The target is a bacterial Archease domain-containing protein.

Target sequence: MDKKFEFLPHTADAKFRAYGKTLEEAVANAALAMVSLMWDYDQVELKAKEEVEIKASSFESLMVKFLTEILYLFEVKRFLLGKVEQIKLELPDGVSRHQERRDEKNKKADERREDNTRLSPQVANNPGNINQDYALSATLAGDYYSDKYEIISEVKAATYNDFVLEKVPDGFSLQMVVDM

Starting binder sequence: SNLKELATDPAGLERAYKYFNRMLKRAQAGLDAFLAKLKNGNLDDDFLESVEKLYEQAKAQLGNYPKYADFVAKVKAFYELVKAEFDYHKALQ

Co-folded model of the target and the binder:
């Protein structure tokens, strides 16, 4: 290779897709994807735990709030996430009905992608509905910062940009963008 | 495990301030979109809650330190503005 280096098409943002056989696993892996930009979570000793409880009016907002809480714990409390434990999701029935209606239309259009269903975030255009029906609770296992841990970059914020939740043949795919 | 250095350590307090100030600036940048949603009948209670949480966290971590009093007051004023706008449009429903 004659080239010493190459810049990839990347902005100040990082985009990732997190996967899981369950939605809970995909959510946990999205948290790990974000922190992997900042430290090697496999090297974090699991000496401490932080409990999180998040409520939101849409799945997209739930994810942004969850990632934001992890940033808060790092920036303010110096907590380094190593593993997501005891994760639980509560989703409203309206999400299931939206998915069913889309699935019937998409089955006819996406025959070659039978188990791949794009899950829409809750539409925020319901003026009378202000309920925060989405809930997440989790135990975050990890450690507090010390000189044995290396911080390799900074994530400034979780964003709403280019959010995608999809059902795929082997589970779920969750795409998010964080500012760096 | 380490004790929480943030609450009593001057360097830890400055790290917390930098985080809260960054989040306040981002929330302020989202204000116009939030107001536009309210005018269209979209009660975005997630934005309101995020600003409320930001204020409560900043108050809890910095509120007892005179060095950060003006900053905590700024976060409080922004939260009160957002809440007043939300409550006004909610009452119109």
């Amino acid at each position: 290779m004659d080239k010493k280096f190459e810049f990839l098409p990347h902005t100040a943002d990082a985009k990732f897709r997190a996967y899981g056989k369950t939605l809970e696993e995909a959510v946990a892996n999205a948290a790990l994807a974000m922190v992997s930009l900042m430290w090697d979570y496999d090297q974090v000793e699991l000496k401490a735990k932080e409990e999180v409880e998040i409520k939101a009016s849409s799945f997209e907002s739930l994810m942004v709030k969850f990632l934001t809480e992890i940033l808060y714990l790092f920036e303010v409390k110096r907590f380094l996430l190593g593993k997501v434990e005891q994760i639980k999701l509560e989703l409203p029935d309206g999400v299931s009905r939206h998915q069913e209606r889309r699935d019937e239309k998409n089955k006819k259009a996406d025959e070659r992608r039978e188990d791949n269903t794009r899950l829409s975030p809750q539409v925020a255009n319901n003026p009378g509905n202000i309920n925060q029906d989405y809930a997440l609770s989790a135990t975050l296992a990890g450690d507090y910062y010390s000189d044995k841990y290396e911080i390799i970059s900074e994530v400034k914020a979780a964003t709403y940009n280019d959010f995608v939740l999809e059902k795929v043949p082997d589970g779920f795919s969750l795409q998010m963008v964080v500012d760096m | 495990s380490n004790l929480k250095e943030l609450a009593t350590d001057p360097a830890g307090l400055e790290r917390a301030y930098k985080y809260f100030n960054r989040m306040l600036k981002r929330a302020q940048a989202g204000l116009d979109a939030f107001l536009a949603k309210l005018k269209n009948g979209n009660l975005d209670d997630d934005f309101l809650e995020s600003v409320e949480k930001l204020y409560e966290q900043a108050k809890a971590q910095l509120g007892n330190y005179p060095k950060y009093a003006d900053f905590v007051a700024k976060v409080k004023a922004f939260y009160e503005l957002v809440k007043a706008e939300f409550d006004y449009h909610k009452a119109l429903q």

Every structure described here, and every gain, loss or lack of change, is a computed estimate rather than a measurement.

Trial 1 makes the edit Y19T in the binder's first helix and scores far below the starting design, which remains the parent. Y19 lies against the target's Y72, E75 and V76, whereas the threonine variant cannot be placed reliably on the target. A short, branched side chain probably cannot cover the helical surface that the aromatic ring spans.

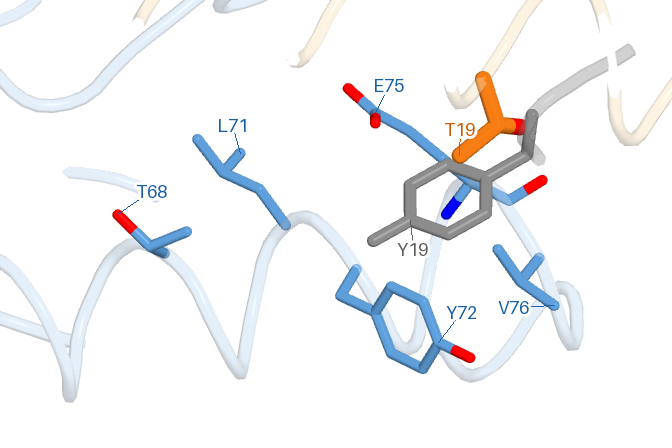
Y19T, with the old side chain in gray, the new one in orange, and target residues T68, L71, Y72, E75 and V76 in blue. Here and below, any dashes link polar atoms that lie close in one sampled model; the discussion ignores those that don't recur across predictions.

Trial 2 combines Y19A and R26E, and predicted binding is greatly reduced. Besides removing the ring at 19, it reverses the charge of a first-helix arginine that rests on the target's A157 and forms a salt bridge with its D179. No dependable model of the complex emerges, and this trial alone cannot divide the blame between the edits.

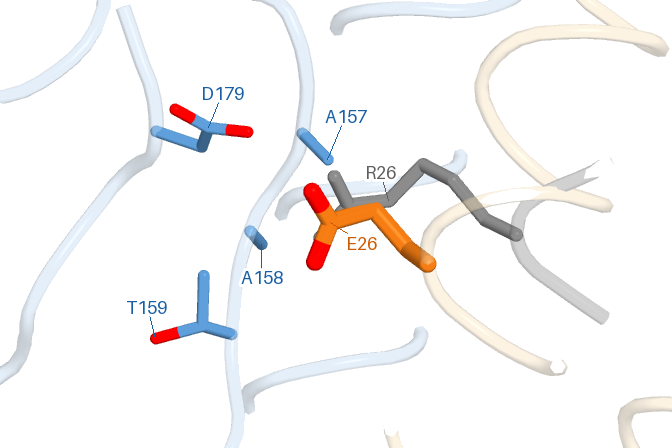
R26E beside target residues A157, A158, T159 and D179.

In trial 3, E49D in the second helix is predicted to bind more tightly than the parent. E49 has a salt bridge to the target's K65 and a hydrogen bond to its Q132, and D49 keeps only the salt bridge. The contacts alone do not explain the gain, though a shorter side chain may give up less freedom in holding the same charge pair. E49D is carried forward.

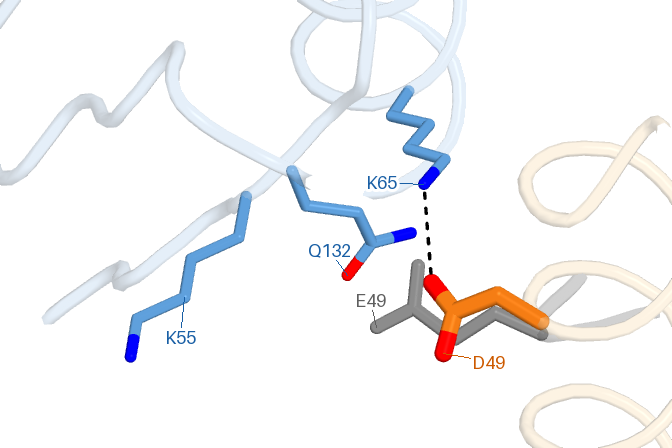
E49D with the target's K55, K65 and Q132.

Trial 4, R22Y, scores far below the new parent. From the first helix, R22 forms salt bridges with the target's E75 and E154, and it both leans on K156 and hydrogen-bonds to that residue's backbone. With tyrosine, the binder's placement becomes uncertain. A neutral ring is presumably a poor substitute for a long, positive side chain between two acids.

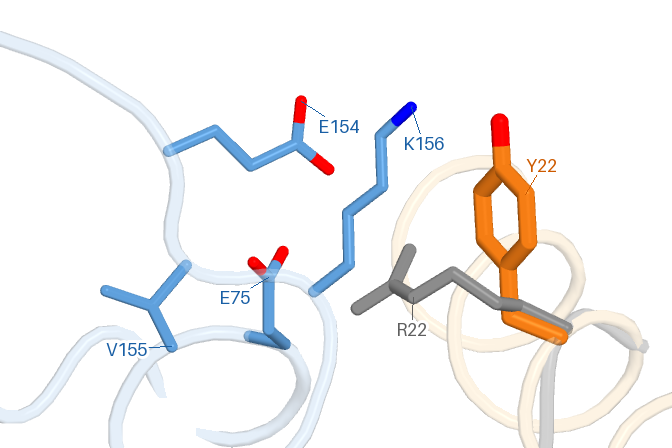
R22Y, with the variant laid onto the parent's pose, near target residues E75, E154, V155 and K156.

Trial 5 tests R26E alone, and the variant is predicted to bind much more weakly. The arginine's contacts with the target's A157 and D179 disappear, and glutamate finds no lasting partner. The binder shifts, bringing its R15 against the target's R78. Repulsion from D179 is a likely cause, and this edit evidently does not need Y19A to be damaging.

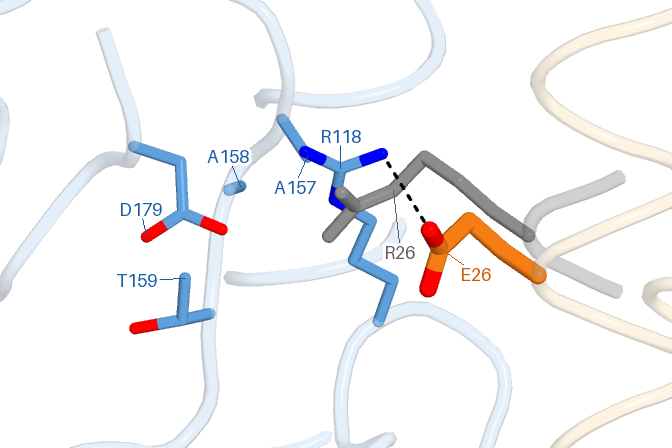
R26E and target residues R118, A157, A158, T159 and D179.

With D46E in trial 6, predicted binding is sharply reduced. D46, in the second helix, nestles against the target's A56, S57, S61 and K65. It hydrogen-bonds to S57 (side chain and backbone), S61 and Q132, and pairs with the charge of K65. Glutamate keeps the salt bridge and the bonds to S57 but loses those to S61 and Q132, along with the packing against K65. The binder's R15 again meets the target's R78. Since the charge is the same, this polar site appears to be sensitive to side-chain length.

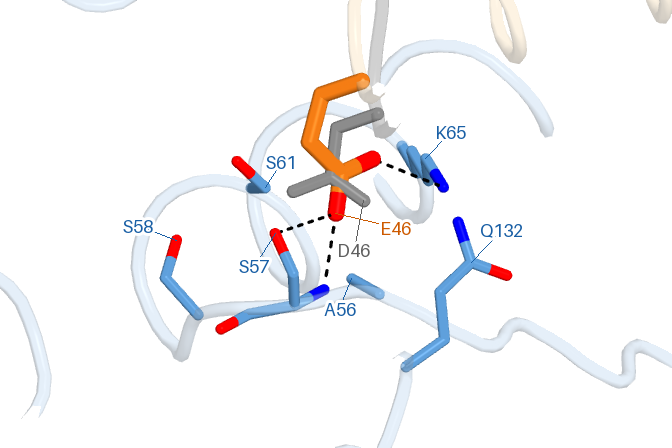
D46E among the target's A56, S57, S58, S61, K65 and Q132.

Trial 7 introduces E5N in the binder's N-terminal loop and leaves predicted binding essentially unchanged. E5 touches the target's K77, while asparagine makes no persistent contact. The glutamate therefore seems to contribute little, despite lying next to an opposite charge, and the parent stays as it is.

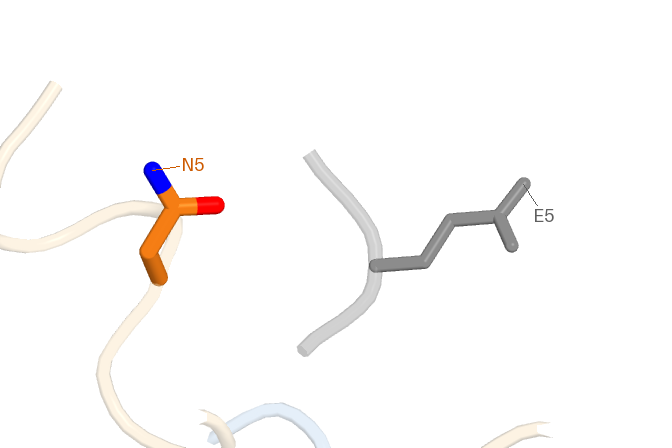
E5N, with the parent binder laid onto the new pose and no target residue near enough to draw.

Trial 8 pairs D49E with Q57E and scores far below the parent. D49 pairs with the target's K65 and Q57, also in the second helix, lies on its Y72, but the variant has no trustworthy pose to compare. D49E undoes the gain of trial 3, yet it only restores a starting residue, so Q57E probably adds a cost of its own. A negative charge may be unwelcome against the target's aromatic ring.

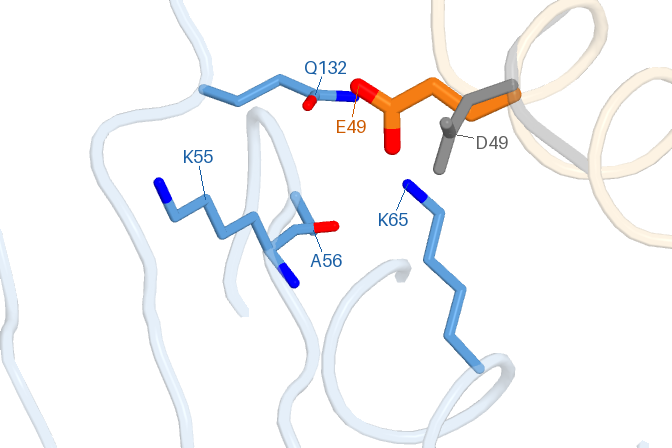
D49E, with the variant superimposed on the parent's pose, beside target residues K55, A56, K65 and Q132.

In trial 9, R26N scores about level with the parent and is not kept. Asparagine gives up the salt bridge to the target's D179 and only grazes its A157. That bridge thus looks dispensable, which suggests that R26E suffers mainly from the charge it introduces.

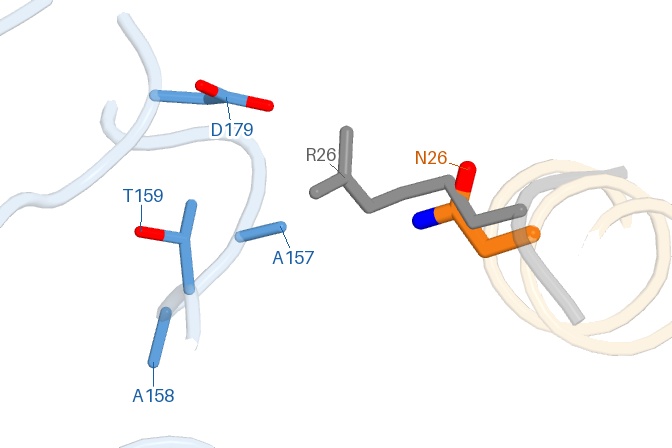
R26N with the target's A157, A158, T159 and D179.

Trial 10 makes the edit L35I in the first helix, with no appreciable change in predicted binding. Neither side chain engages the target consistently, so a swap between similar hydrophobic residues has little to disturb at the interface. The parent keeps L35.

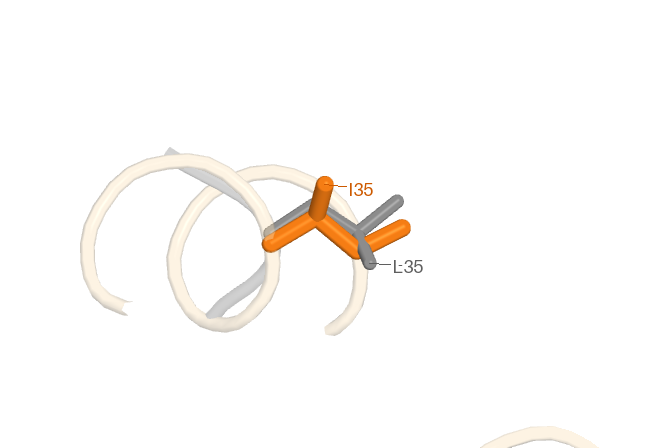
L35I, with no target residue within drawing range.

Trial 11 brings together D46T and F86L, and the variant is predicted to bind far more weakly. Threonine lacks the carboxylate with which D46 engages the target's S57, S61, K65 and Q132, while F86, in the third helix, has no regular contact with the target. Position 46 is the likelier cause, but the modelled complex is unreliable and an effect of F86L on the binder's fold cannot be excluded.

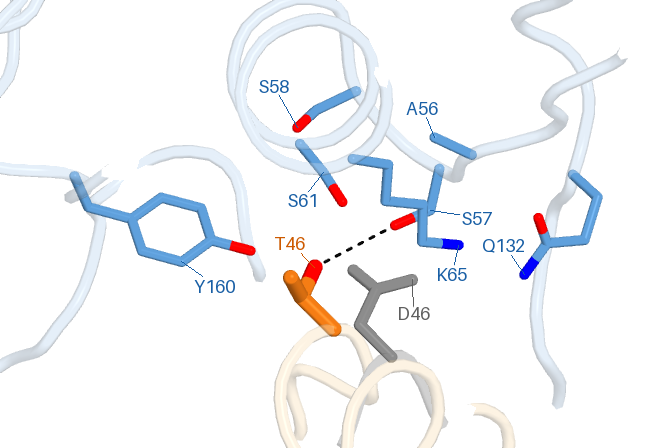
D46T and target residues A56, S57, S58, S61, K65, Q132 and Y160.

E5D, in trial 12, scores about the same as the parent, which retains E5. Aspartate preserves the charge but no longer stays in touch with the target's K77. As with asparagine, losing that contact has no evident cost.

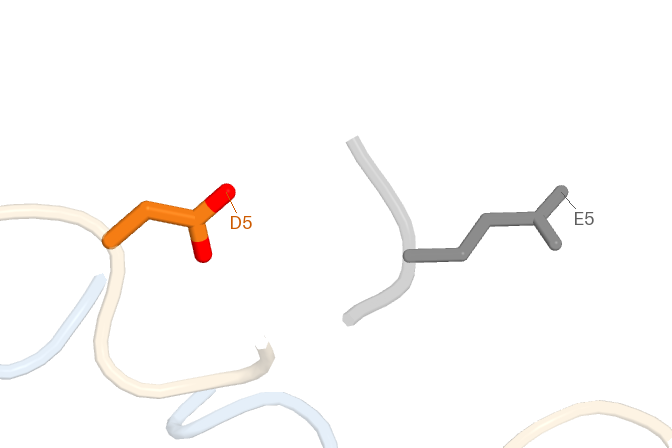
E5D, with the parent binder placed on the new pose and no target residue close enough to show.

Trial 13 tries R26D, and predicted binding is greatly reduced. Aspartate holds neither of the arginine's contacts with the target's A157 and D179. The binder's R22 also loses its salt bridge to the target's E75, although its L43 gains a contact with the target's I130. Both acids are costly at 26 while asparagine, close to aspartate in size, is tolerated, which points to charge repulsion near D179.

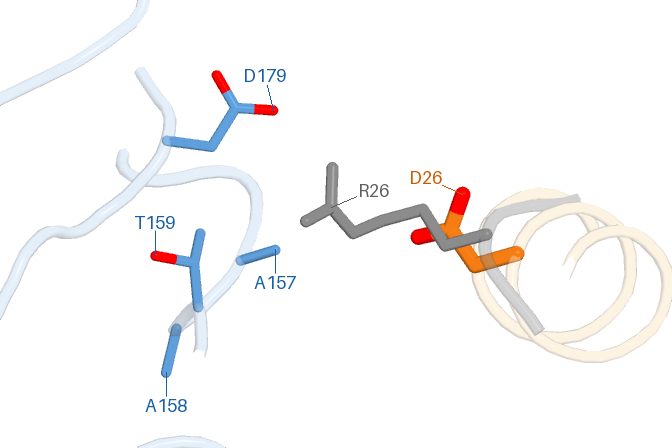
R26D near target residues A157, A158, T159 and D179.

Trial 14 makes two edits in the N-terminal loop, E5H and A7P, and scores above the parent. Histidine keeps the contact with the target's K77 and adds both packing and a hydrogen bond with its Y144. Proline settles against the target's V76, where alanine had no stable contact, and may also stiffen the loop. Either edit or both could supply the gain, and the two are carried forward together.

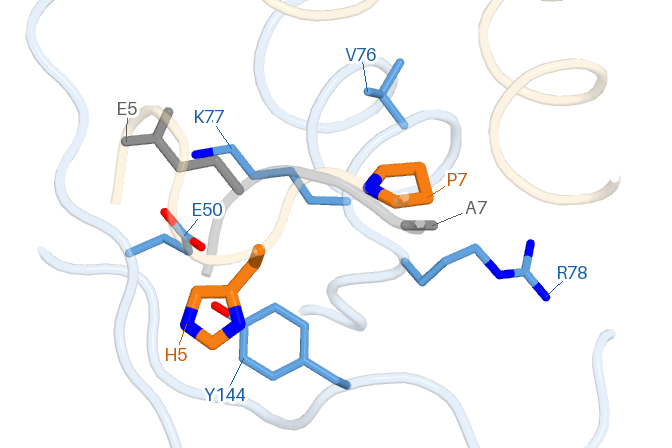
E5H and A7P with the target's E50, V76, K77, R78 and Y144.

In trial 15, P7Y is predicted to bind more weakly than this new parent. Tyrosine lies against the target's R78 instead of V76. The binder's H5 loses its packing with the target's K77 and Y144, and its L6 also comes away from K77. A larger residue with a freer backbone seems to unseat its neighbours in the loop, and proline stays.

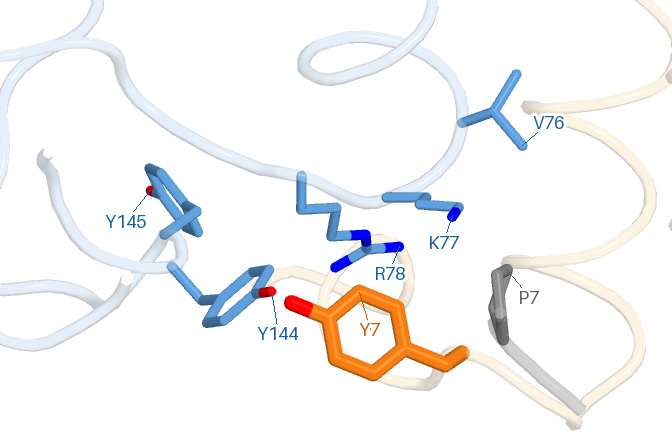
P7Y beside target residues V76, K77, R78, Y144 and Y145.

Trial 16 combines D46Y and K90L and scores far below the parent. Tyrosine trades the whole polar network of D46 for a contact with the target's Y160, and position 90 in the third helix, previously unengaged, meets the target's P127. The binder moves, so that its L43, D45 and D49 make new contacts with the target's V123, S57 and K65, respectively, while its H5, F20 and R22 lose their packing against the target's K77, V76 and K156. The edits are not separated, but a bulky ring failing to fit the aspartate's site would agree with the other results at 46.

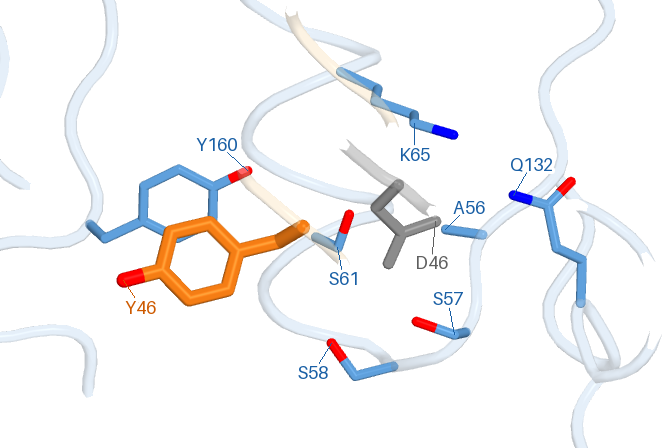
D46Y with target residues A56, S57, S58, S61, K65, Q132 and Y160.

With L48Y in trial 17, predicted binding is about the same. Neither leucine nor tyrosine at this second-helix position holds on to the target. The binder's H5 loses its contact with the target's K77 without apparent penalty, and the edit is not adopted.

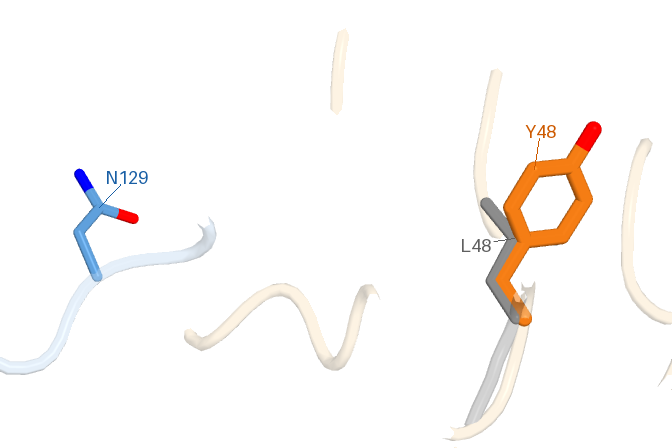
L48Y and the target's N129.

Trial 18 places Q61V in the second helix, and predicted binding is improved. Both glutamine and valine sit against the target's V76, and elsewhere the binder's D45 moves its contact from the target's Q132 to I130. A nonpolar side chain plausibly suits V76 better, because it can be buried without stripping water from an amide. The edit is kept.

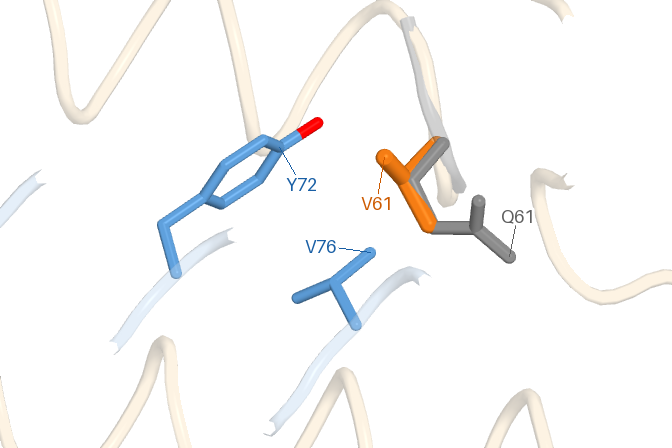
Q61V next to target residues Y72 and V76.

The best design overall carries E5H, A7P, E49D and Q61V. It scores far above the starting design, and its interface is modelled with confidence.

Final binder sequence: SNLKHLPTDPAGLERAYKYFNRMLKRAQAGLDAFLAKLKNGNLDDDFLDSVEKLYEQAKAVLGNYPKYADFVAKVKAFYELVKAEFDYHKALQ

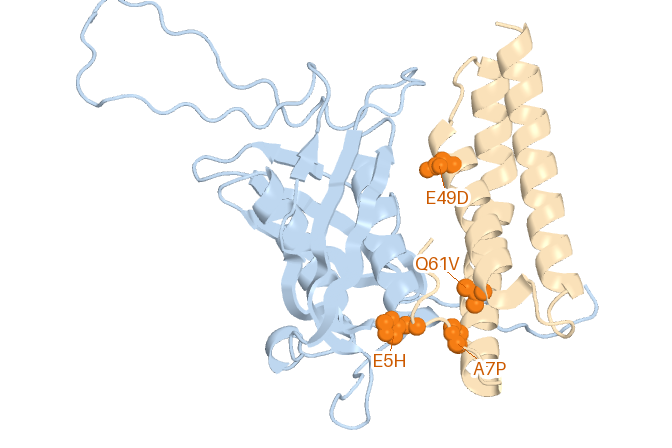
The whole final complex, with the target in pale blue, the binder in pale orange, and side chains that differ from the start as orange spheres.

The predictions favor a binder that covers the target's Y72 and V76 with aromatic and nonpolar side chains. The binder's Y19 appears central, with A16 and F20 beside it, and valine is preferred to glutamine at 61. In the N-terminal loop, H5 and P7 are favored as a pair, reaching the target's V76, K77 and Y144. Threonine at 19 and tyrosine at 7 are best avoided.

Around that patch, the predictions favor closely matched polar residues: arginine at binder position 22 for the target's E75 and E154, aspartate at 46 for its S57, S61, K65 and Q132, and aspartate at 49 for its K65. The longer glutamate does worse at both 46 and 49, and much worse at 46. Position 26 accepts arginine or asparagine, but should not present an acid to the target's D179. The binder's K53 and Q57 both engage the target's E69 in the final model, which argues against an acid at either position, although 53 is untested and 57 is edited only in combination. The edits at 35 and 48, which make no lasting contact with the target, bring no predicted benefit.